# Side-chain preferences of a nanobody modelled against an antibiotic biosynthesis monooxygenase

A leucine with its backbone open to hydrogen bonding marked this site on the antibiotic biosynthesis monooxygenase from Actinomycetota. It lay in a β-strand, beside a loop and a helical surface bearing methionines. All structures and binding outcomes described here were predicted by computation, and none was measured.

Target sequence: MQAMSKTAVLAKLPIKPDAKDTFIDAFGAMLDAVESEEGTEIYILNWGQNDDENTAYIYELYTDGDALAVHSGSDAMKALMGALGGVMAGAPELVMLTPAVGKGL

Starting nanobody: QVQLQESGGGLVQPGGSLRLSCAASGFTVQNHDMSWVRQAPGEGREWVSTITNEIGFTYYADSVKGRFTIARDNVKNTLYLLMDSLKSDDTAVYYCARSEPGSLPLEYWGQGTQVTVSS

Predicted starting complex, target first:
């Protein structure tokens, strides 16, 4: 049996300059929901800096792949996805990551 | 060799429907973020929709939300764009594209398929 290990995601979402507040409001409901997701260890929205100030970078850390599946299938995720169409400026990207070493692991 | 080939375009009346296909070879569609992008005559390229890697989240530009559906068939290694309620503004060459992890813009593109919406 393969040992389960933590998994992380860096979501990169280009946001329309005039929709950042709308996006933050929609993201707030997701933050409330993840408080009860035992397997969601980190869930942080960051803005890029300088020329990248309208790109949202969401760093996510999960106990394992099952925890990621719980989060990705949640009603809060469906609601967030439904809200994103009006705020997106371009193609999103999800970078799947294997945590290697670090503070907070 | 990574290759993407779009098909399914054509001439359709406003309010009509089309299904675009993008046959992929040289990689597994499920392992990558895949997008549809369109280019109307004399315009720049406009992002339309993305389906993320194995997680499978779908994202849509506001101009097509509620009318278009991105999907994939992992057995056939094929990406689809199901287009309903087509408008003249949807007239464009449609391209499928693959993202390279950690970078923008999208790296790999097909040859495109023409969609023309006119009465």
């Amino acid at each position: 049996m393969q040992a389960m290990s933590k998994t992380a995601v860096l979501a990169k979402l280009p946001i329309k300059p005039d929709a950042k507040d709308t996006f933050i409001d929609a993201f707030g409901a997701m933050l409330d929901a993840v408080e009860s997701e035992e397997g969601t260890e980190i869930y942080i929205l960051n803005w890029g800096q300088n020329d990248d100030e309208n790109t949202a970078y969401i760093y996510e850390l999960y106990t394992d792949g099952d925890a990621l599946a719980v989060h990705s299938g949640s009603d809060a995720m469906k609601a967030l996805m439904g809200a994103l169409g009006g705020v997106m400026a371009g193609a999103p990207e999800l970078v799947m990551l294997t945590p290697a070493v670090g503070k907070g692991l | 060799q990574v290759q993407l080939q779009e098909s399914g375009g054509g001439l359709v009346q406003p309010g009509g429907s089309l299904r675009l296909s993008c046959a992929a070879s040289g990689f597994t569609v499920q392992n990558h973020d895949m997008s549809w992008v369109r280019q109307a005559p004399g315009e720049g390229r406009e992002w339309v929709s993305t389906i993320t890697n194995e997680i499978g989240f779908t994202y849509y530009a506001d101009s097509v939300k509620g009318r278009f559906t991105i999907a994939r068939d992992n057995v056939k290694n094929t990406l689809y764009l199901l287009m309903d309620s087509l408008k003249s503004d949807d007239t464009a060459v449609y391209y499928c594209a693959r993202s390279e992890p950690g970078s923008l813009p999208l790296e790999y593109w097909g040859q495109g398929t023409q969609v023309t919406v006119s009465s």

Residues were numbered sequentially along each chain, without an antibody numbering scheme. In the starting model, binder Asp33 and Asn53 hydrogen-bonded to the backbone of that leucine, target Leu94. Binder Trp47 covered the target loop from Met88 to Pro92, while binder Phe57 and Tyr59 met the helical surface. Each variant was made from, and compared with, the best design at that point, called the parent.

## The Leu94 strand and neighbouring helices

Introducing Asn53Arg in CDR2 was predicted to lower binding. The asparagine had bonded to the target Leu94 backbone, and the variant could not be placed reliably. A long, charged side chain may have been a poor substitute for a short amide so near the strand.

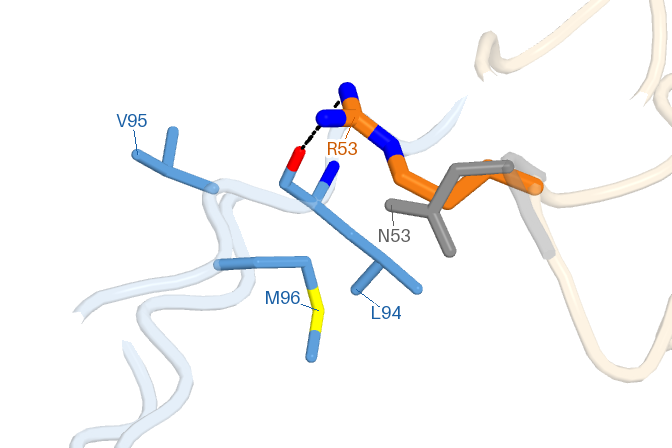
Asn53Arg is shown with the old side chain in gray, the new one in orange, and target Leu94, Val95 and Met96 in blue. The close-ups each come from a single predicted structure, whose polar contacts are dashed; the text counts only contacts that most of the models share.

Against the parent, Asp33Asn in CDR1 with Phe57Met in CDR2 won on predicted binding, and both were carried forward. Binder Asn33 kept the bond to target Leu94 and added packing against Glu93. Binder Met57 retained target Met77 and Met81 but lost Ser72. Removing a negative charge beside the glutamate may have helped, as may a flexible side chain among methionines, but the contributions were not separated.

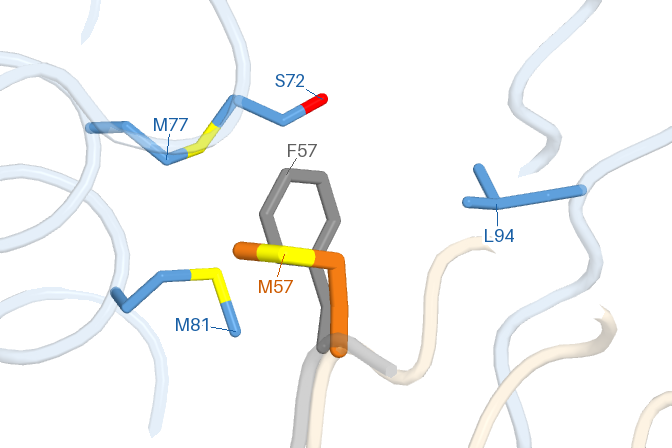
Phe57Met is shown with target Ser72, Met77, Met81 and Leu94.

Versus the parent, Asn33Tyr with Glu100Asn in CDR3 was predicted to bind far worse, and no dependable complex emerged. Binder Asn33 had engaged target Glu93 and Leu94, whereas binder Glu100 had only grazed Glu93. The bulky tyrosine was therefore the likelier cause, although it was not tested alone.

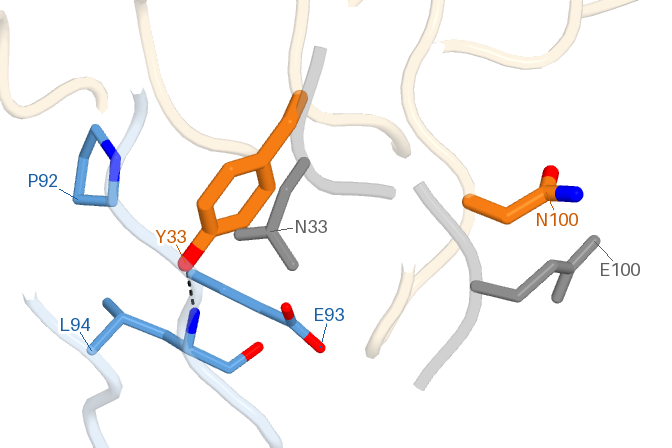
Asn33Tyr and Glu100Asn are shown with target Pro92, Glu93 and Leu94.

Introducing Glu54Ile in CDR2 lowered predicted binding. The glutamate had brushed target Met96, and the isoleucine found no consistent partner, although binder Asp62 gained a hydrogen bond to the target Gly86 backbone. The mutation may have left a hydrophobic group in solvent.

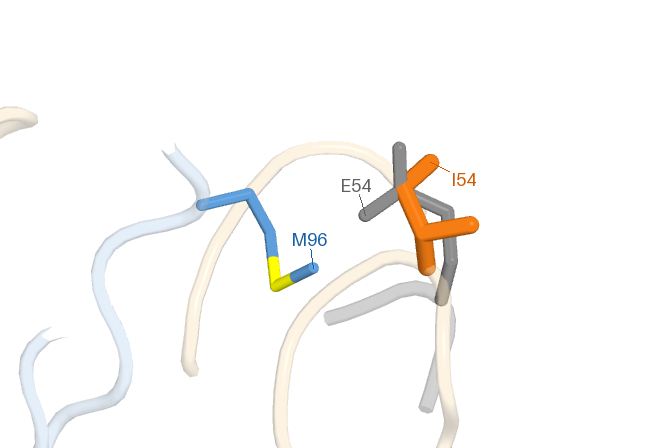
Glu54Ile is shown with target Met96.

Against the parent, Asn33Asp with Asn53Leu lost heavily on predicted binding. Both asparagines had bonded to the target Leu94 backbone, and the variant's placement was uncertain. Leucine cannot form a side-chain hydrogen bond, and aspartate restored a negative charge near target Glu93, so either could have contributed.

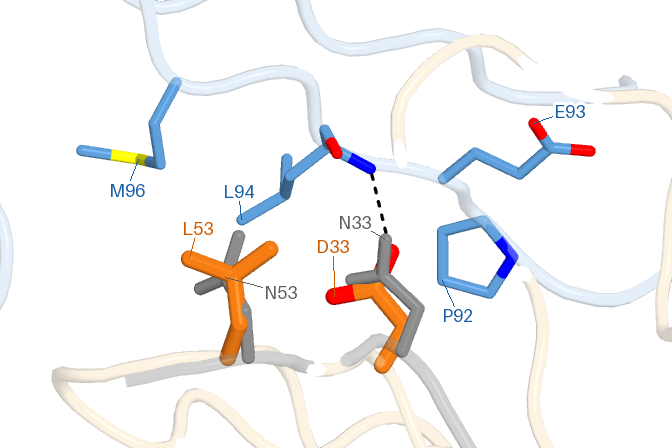
Asn33Asp and Asn53Leu are shown with target Pro92, Glu93, Leu94 and Met96.

## The hydrophobic patch around Pro92

Versus the parent, the CDR2 pair Thr50Ile and Tyr59Phe was expected to bind far worse. Binder Thr50 had rested on target Pro92, and binder Tyr59 on target Met81, Leu84 and Pro92. No credible arrangement was found for the variant, leaving crowding by isoleucine and loss of the hydroxyl groups as unresolved possibilities.

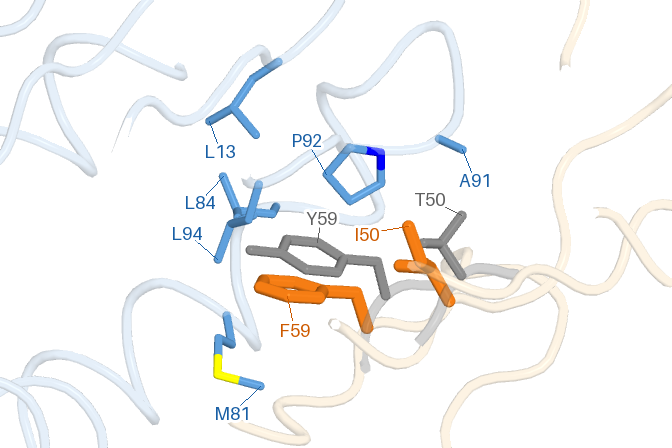
Tyr59Phe and Thr50Ile are shown with target Leu13, Met81, Leu84, Ala91, Pro92 and Leu94.

Introducing Tyr59Leu was predicted to raise binding, and this variant became the parent. Leucine kept target Leu84 and Pro92 while giving up Met81, and binder Asp62 gained a hydrogen bond to the target Gly86 backbone. The smaller aliphatic side chain may have let the surfaces settle together. The new bond was not a sufficient explanation, since it had also accompanied Glu54Ile.

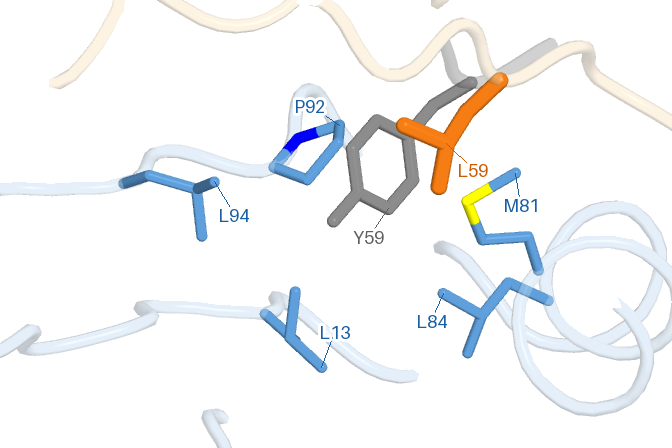
Tyr59Leu is shown with target Leu13, Met81, Leu84, Pro92 and Leu94.

## The surface around Glu93 and Val95

Against the parent, Ser35Asp in CDR1 with Ser99Phe in CDR3 lost on computed binding. Binder position 35, previously just touching target Ala91, now also skimmed Pro92, while position 99 shifted its packing from target Glu93 to Ala91. Binder Asn33, Ile55 and Met57 lost their packing against target Glu93, Leu94 and Met81, respectively. The added bulk or charge may have displaced the wider interface.

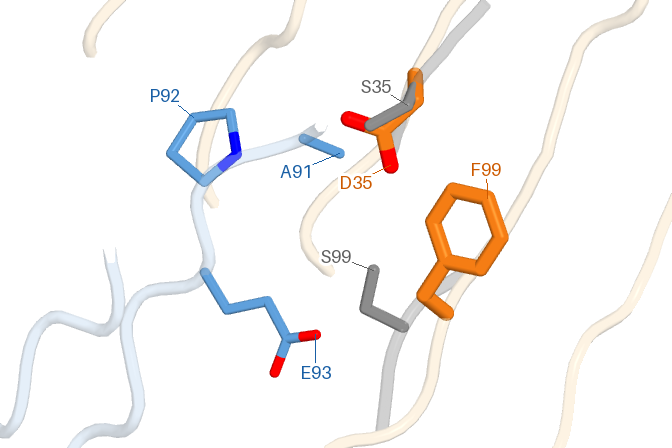
Ser99Phe and Ser35Asp are shown with target Ala91, Pro92 and Glu93.

Versus the parent, Pro101Val in CDR3 was predicted to bind about equally well and was not retained. Both residues lay against target Val95, suggesting that either small nonpolar side chain could supply this contact.

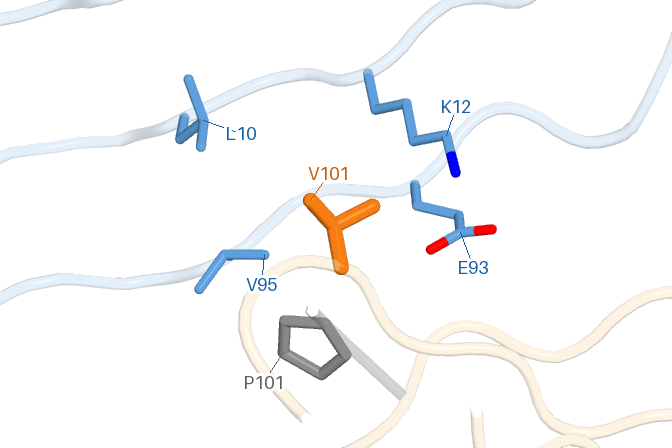
Pro101Val is shown with target Leu10, Lys12, Glu93 and Val95.

Introducing Ser99Gly raised predicted binding, and the mutation was kept. Serine had pressed against target Glu93, whereas glycine scarcely reached it. The contacts did not explain the gain, although glycine may have relieved crowding or allowed CDR3 a more favorable conformation.

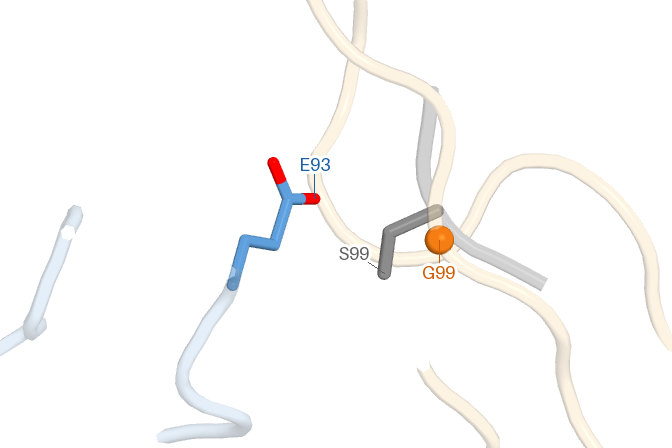
Ser99Gly is shown with target Glu93.

## The strand from Leu94 to Met96

Against the parent, Asn53Arg with Ile55Gly in CDR2 lost by a wide margin in the prediction and yielded no reliable binding mode. Binder Asn53 had bonded to target Leu94 and leaned on Met96, while binder Ile55 had covered target Leu68, Leu94 and Met96. The pair probably sacrificed both polar and hydrophobic anchoring.

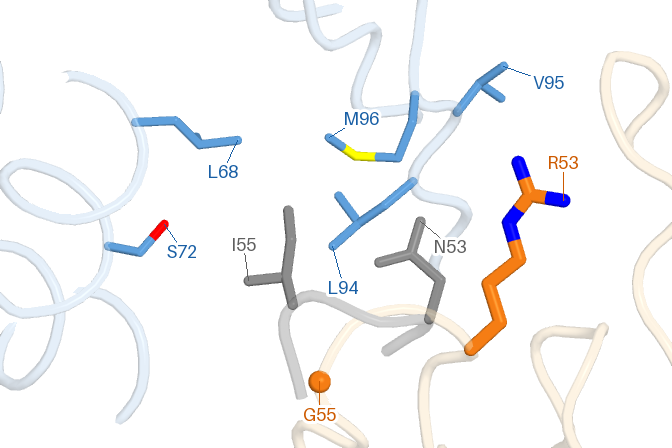
Asn53Arg and Ile55Gly are shown with target Leu68, Ser72, Leu94, Val95 and Met96.

Versus the parent, Asn53Phe was predicted to bind far worse. The ring still met target Met96 but could not hydrogen-bond to Leu94. Binder Asn33 also lost its bond to target Leu94 and its packing against Glu93, and binder Thr52 lost its packing against Leu94. This single mutation suggested that Asn53 helped hold its neighbours against the strand.

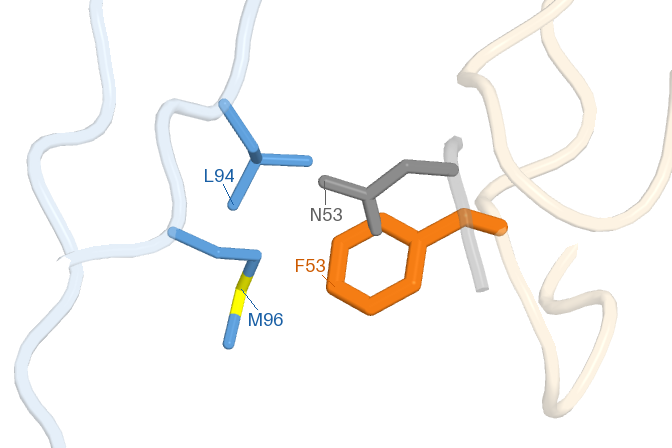
Asn53Phe is shown with target Leu94 and Met96.

Introducing Asn53Arg with Pro101His sharply lowered computed binding. Arginine kept target Met96 without the Leu94 bond, and histidine replaced proline's packing against target Val95 with glancing contacts to Glu93 and Val95. Binder Asn33 again lost its hold on the strand, and binder Ile55 left target Met96. The resemblance to Asn53Phe pointed to position 53, without excluding a cost from histidine.

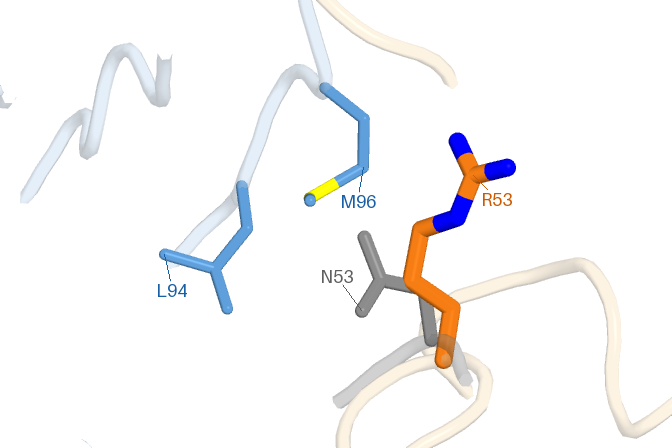
Asn53Arg is shown with target Leu94 and Met96.

## The rim of the interface

Against the parent, the CDR3 pair Glu100Arg and Pro105Asn roughly tied on predicted binding and was not adopted. Binder position 100 stayed in marginal contact with target Glu93, while position 105 lost its faint contacts with target Lys12 and Glu93. The arginine may have been too peripheral to profit from the opposite charge.

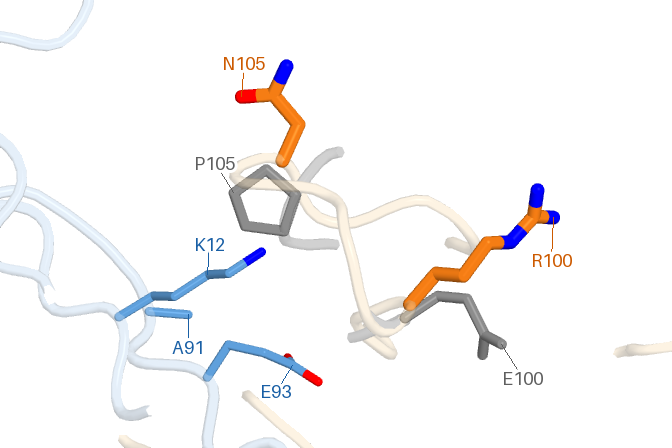
Pro105Asn and Glu100Arg are shown with target Lys12, Ala91 and Glu93.

Versus the parent, Thr58Glu in CDR2 with Leu104Thr in CDR3 was predicted to bind better, and both were carried forward. Binder Thr58 had grazed target Met81, whereas the glutamate had no persistent contact. Binder position 104 only skimmed target Glu93 before and after. Both positions became more polar, but the contacts did not account for the gain.

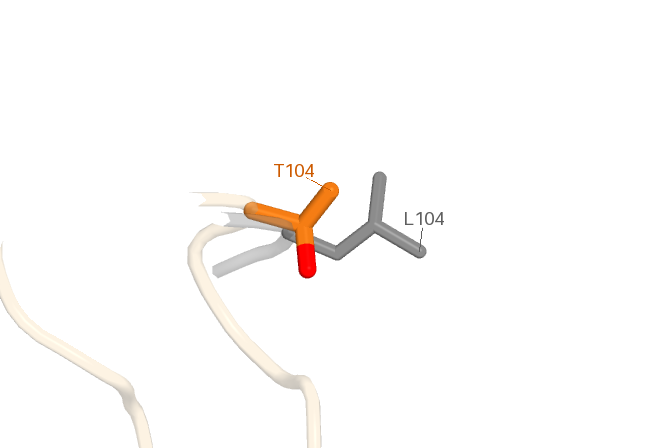
Leu104Thr is shown with no target residue near enough to be drawn.

## The central strand and adjoining patch

Introducing Asn33Thr with Ser35Trp was predicted to lower binding greatly, and the nanobody had no well-defined position. Binder Asn33 had engaged target Glu93 and Leu94, while binder Ser35 had lightly touched target Ala91. Threonine may have been too short to reach the backbone, or tryptophan too large for the space.

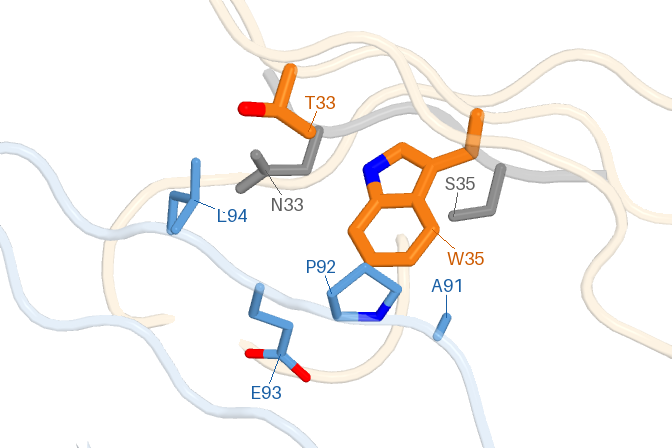
Asn33Thr and Ser35Trp are shown with target Ala91, Pro92, Glu93 and Leu94.

Against the parent, Asn53Arg with Leu59Tyr lost heavily on modelled binding and gave no trustworthy complex. The pair removed the amide contacting target Leu94 and Met96 and enlarged a leucine that by then met target Met81, Leu84 and Pro92. Earlier single mutations suggested that both changes carried a cost.

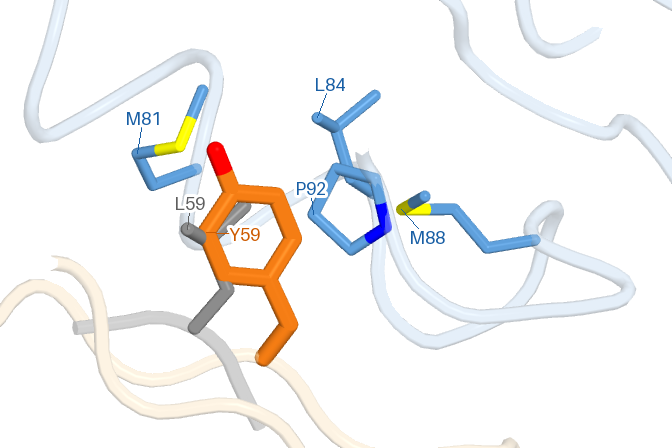
Leu59Tyr is shown with target Met81, Leu84, Met88 and Pro92.

Versus the parent, Asn53Arg with Glu54Ile was expected to bind far worse, and its orientation remained unresolved. Binder Asn53 had engaged target Leu94 and Met96, and binder Glu54 had brushed the latter. Each mutation had been unfavorable alone in an earlier parent, so their penalties may have combined.

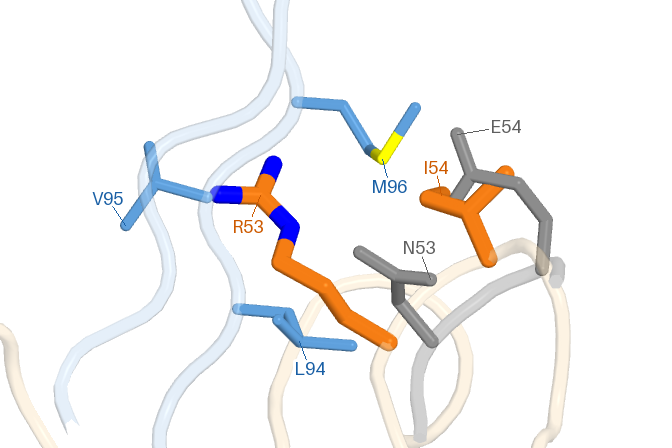
Asn53Arg and Glu54Ile are shown with target Leu94, Val95 and Met96.

Introducing Leu59Tyr alone lowered predicted binding. Tyrosine kept the leucine's contacts with target Met81, Leu84 and Pro92 and additionally reached Leu13 and Met88. The result mirrored Tyr59Leu, suggesting that fit mattered more here than breadth of contact.

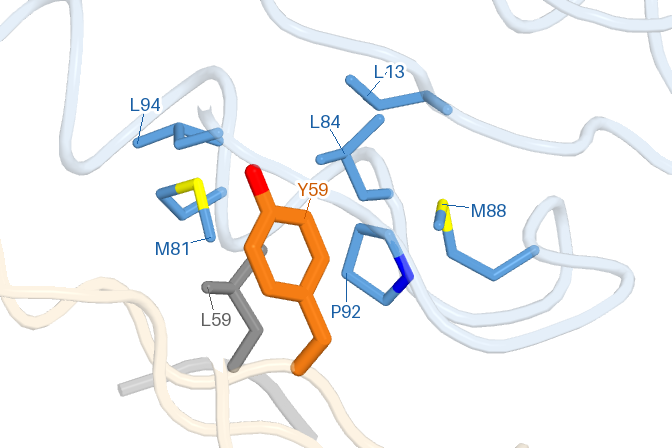
Leu59Tyr is shown with target Leu13, Met81, Leu84, Met88, Pro92 and Leu94.

## The whole interface

The best design carried Asp33Asn, Phe57Met, Thr58Glu, Tyr59Leu, Ser99Gly and Leu104Thr. It was predicted to bind far better than the starting nanobody, with moderate confidence in the modelled interface.

Final nanobody: QVQLQESGGGLVQPGGSLRLSCAASGFTVQNHNMSWVRQAPGEGREWVSTITNEIGMELYADSVKGRFTIARDNVKNTLYLLMDSLKSDDTAVYYCARGEPGSTPLEYWGQGTQVTVSS

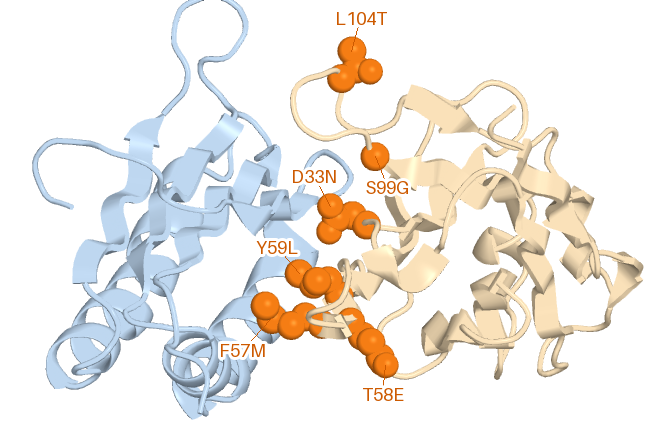
The final complex is shown with the target in pale blue, the binder in pale orange, and side chains that differ from the start as orange spheres.

The predictions favored short, neutral amides at binder positions 33 and 53, hydrogen-bonded to the target Leu94 backbone, with the clearest evidence for Asn53. Hydrophobic packing surrounded them: binder Ile55 met target Leu68 and Met96, binder Met57 met target Met77 and Met81, and binder Leu59, preferred over tyrosine, met target Met81, Leu84 and Pro92. In the framework, Trp47 covered the target loop, while Asp62 and Lys65 bonded to the backbone of target helix glycines, although these positions were never varied.

In CDR3, the predictions favored glycine at position 99 and accepted proline or valine at 101. At the rim, they favored binder Glu58 and Thr104 as a pair. They disfavored every tested replacement of binder Asn53, isoleucine at 54, the Thr50Ile and Tyr59Phe pair, and combinations that placed aromatic bulk at 33, 35 or 99.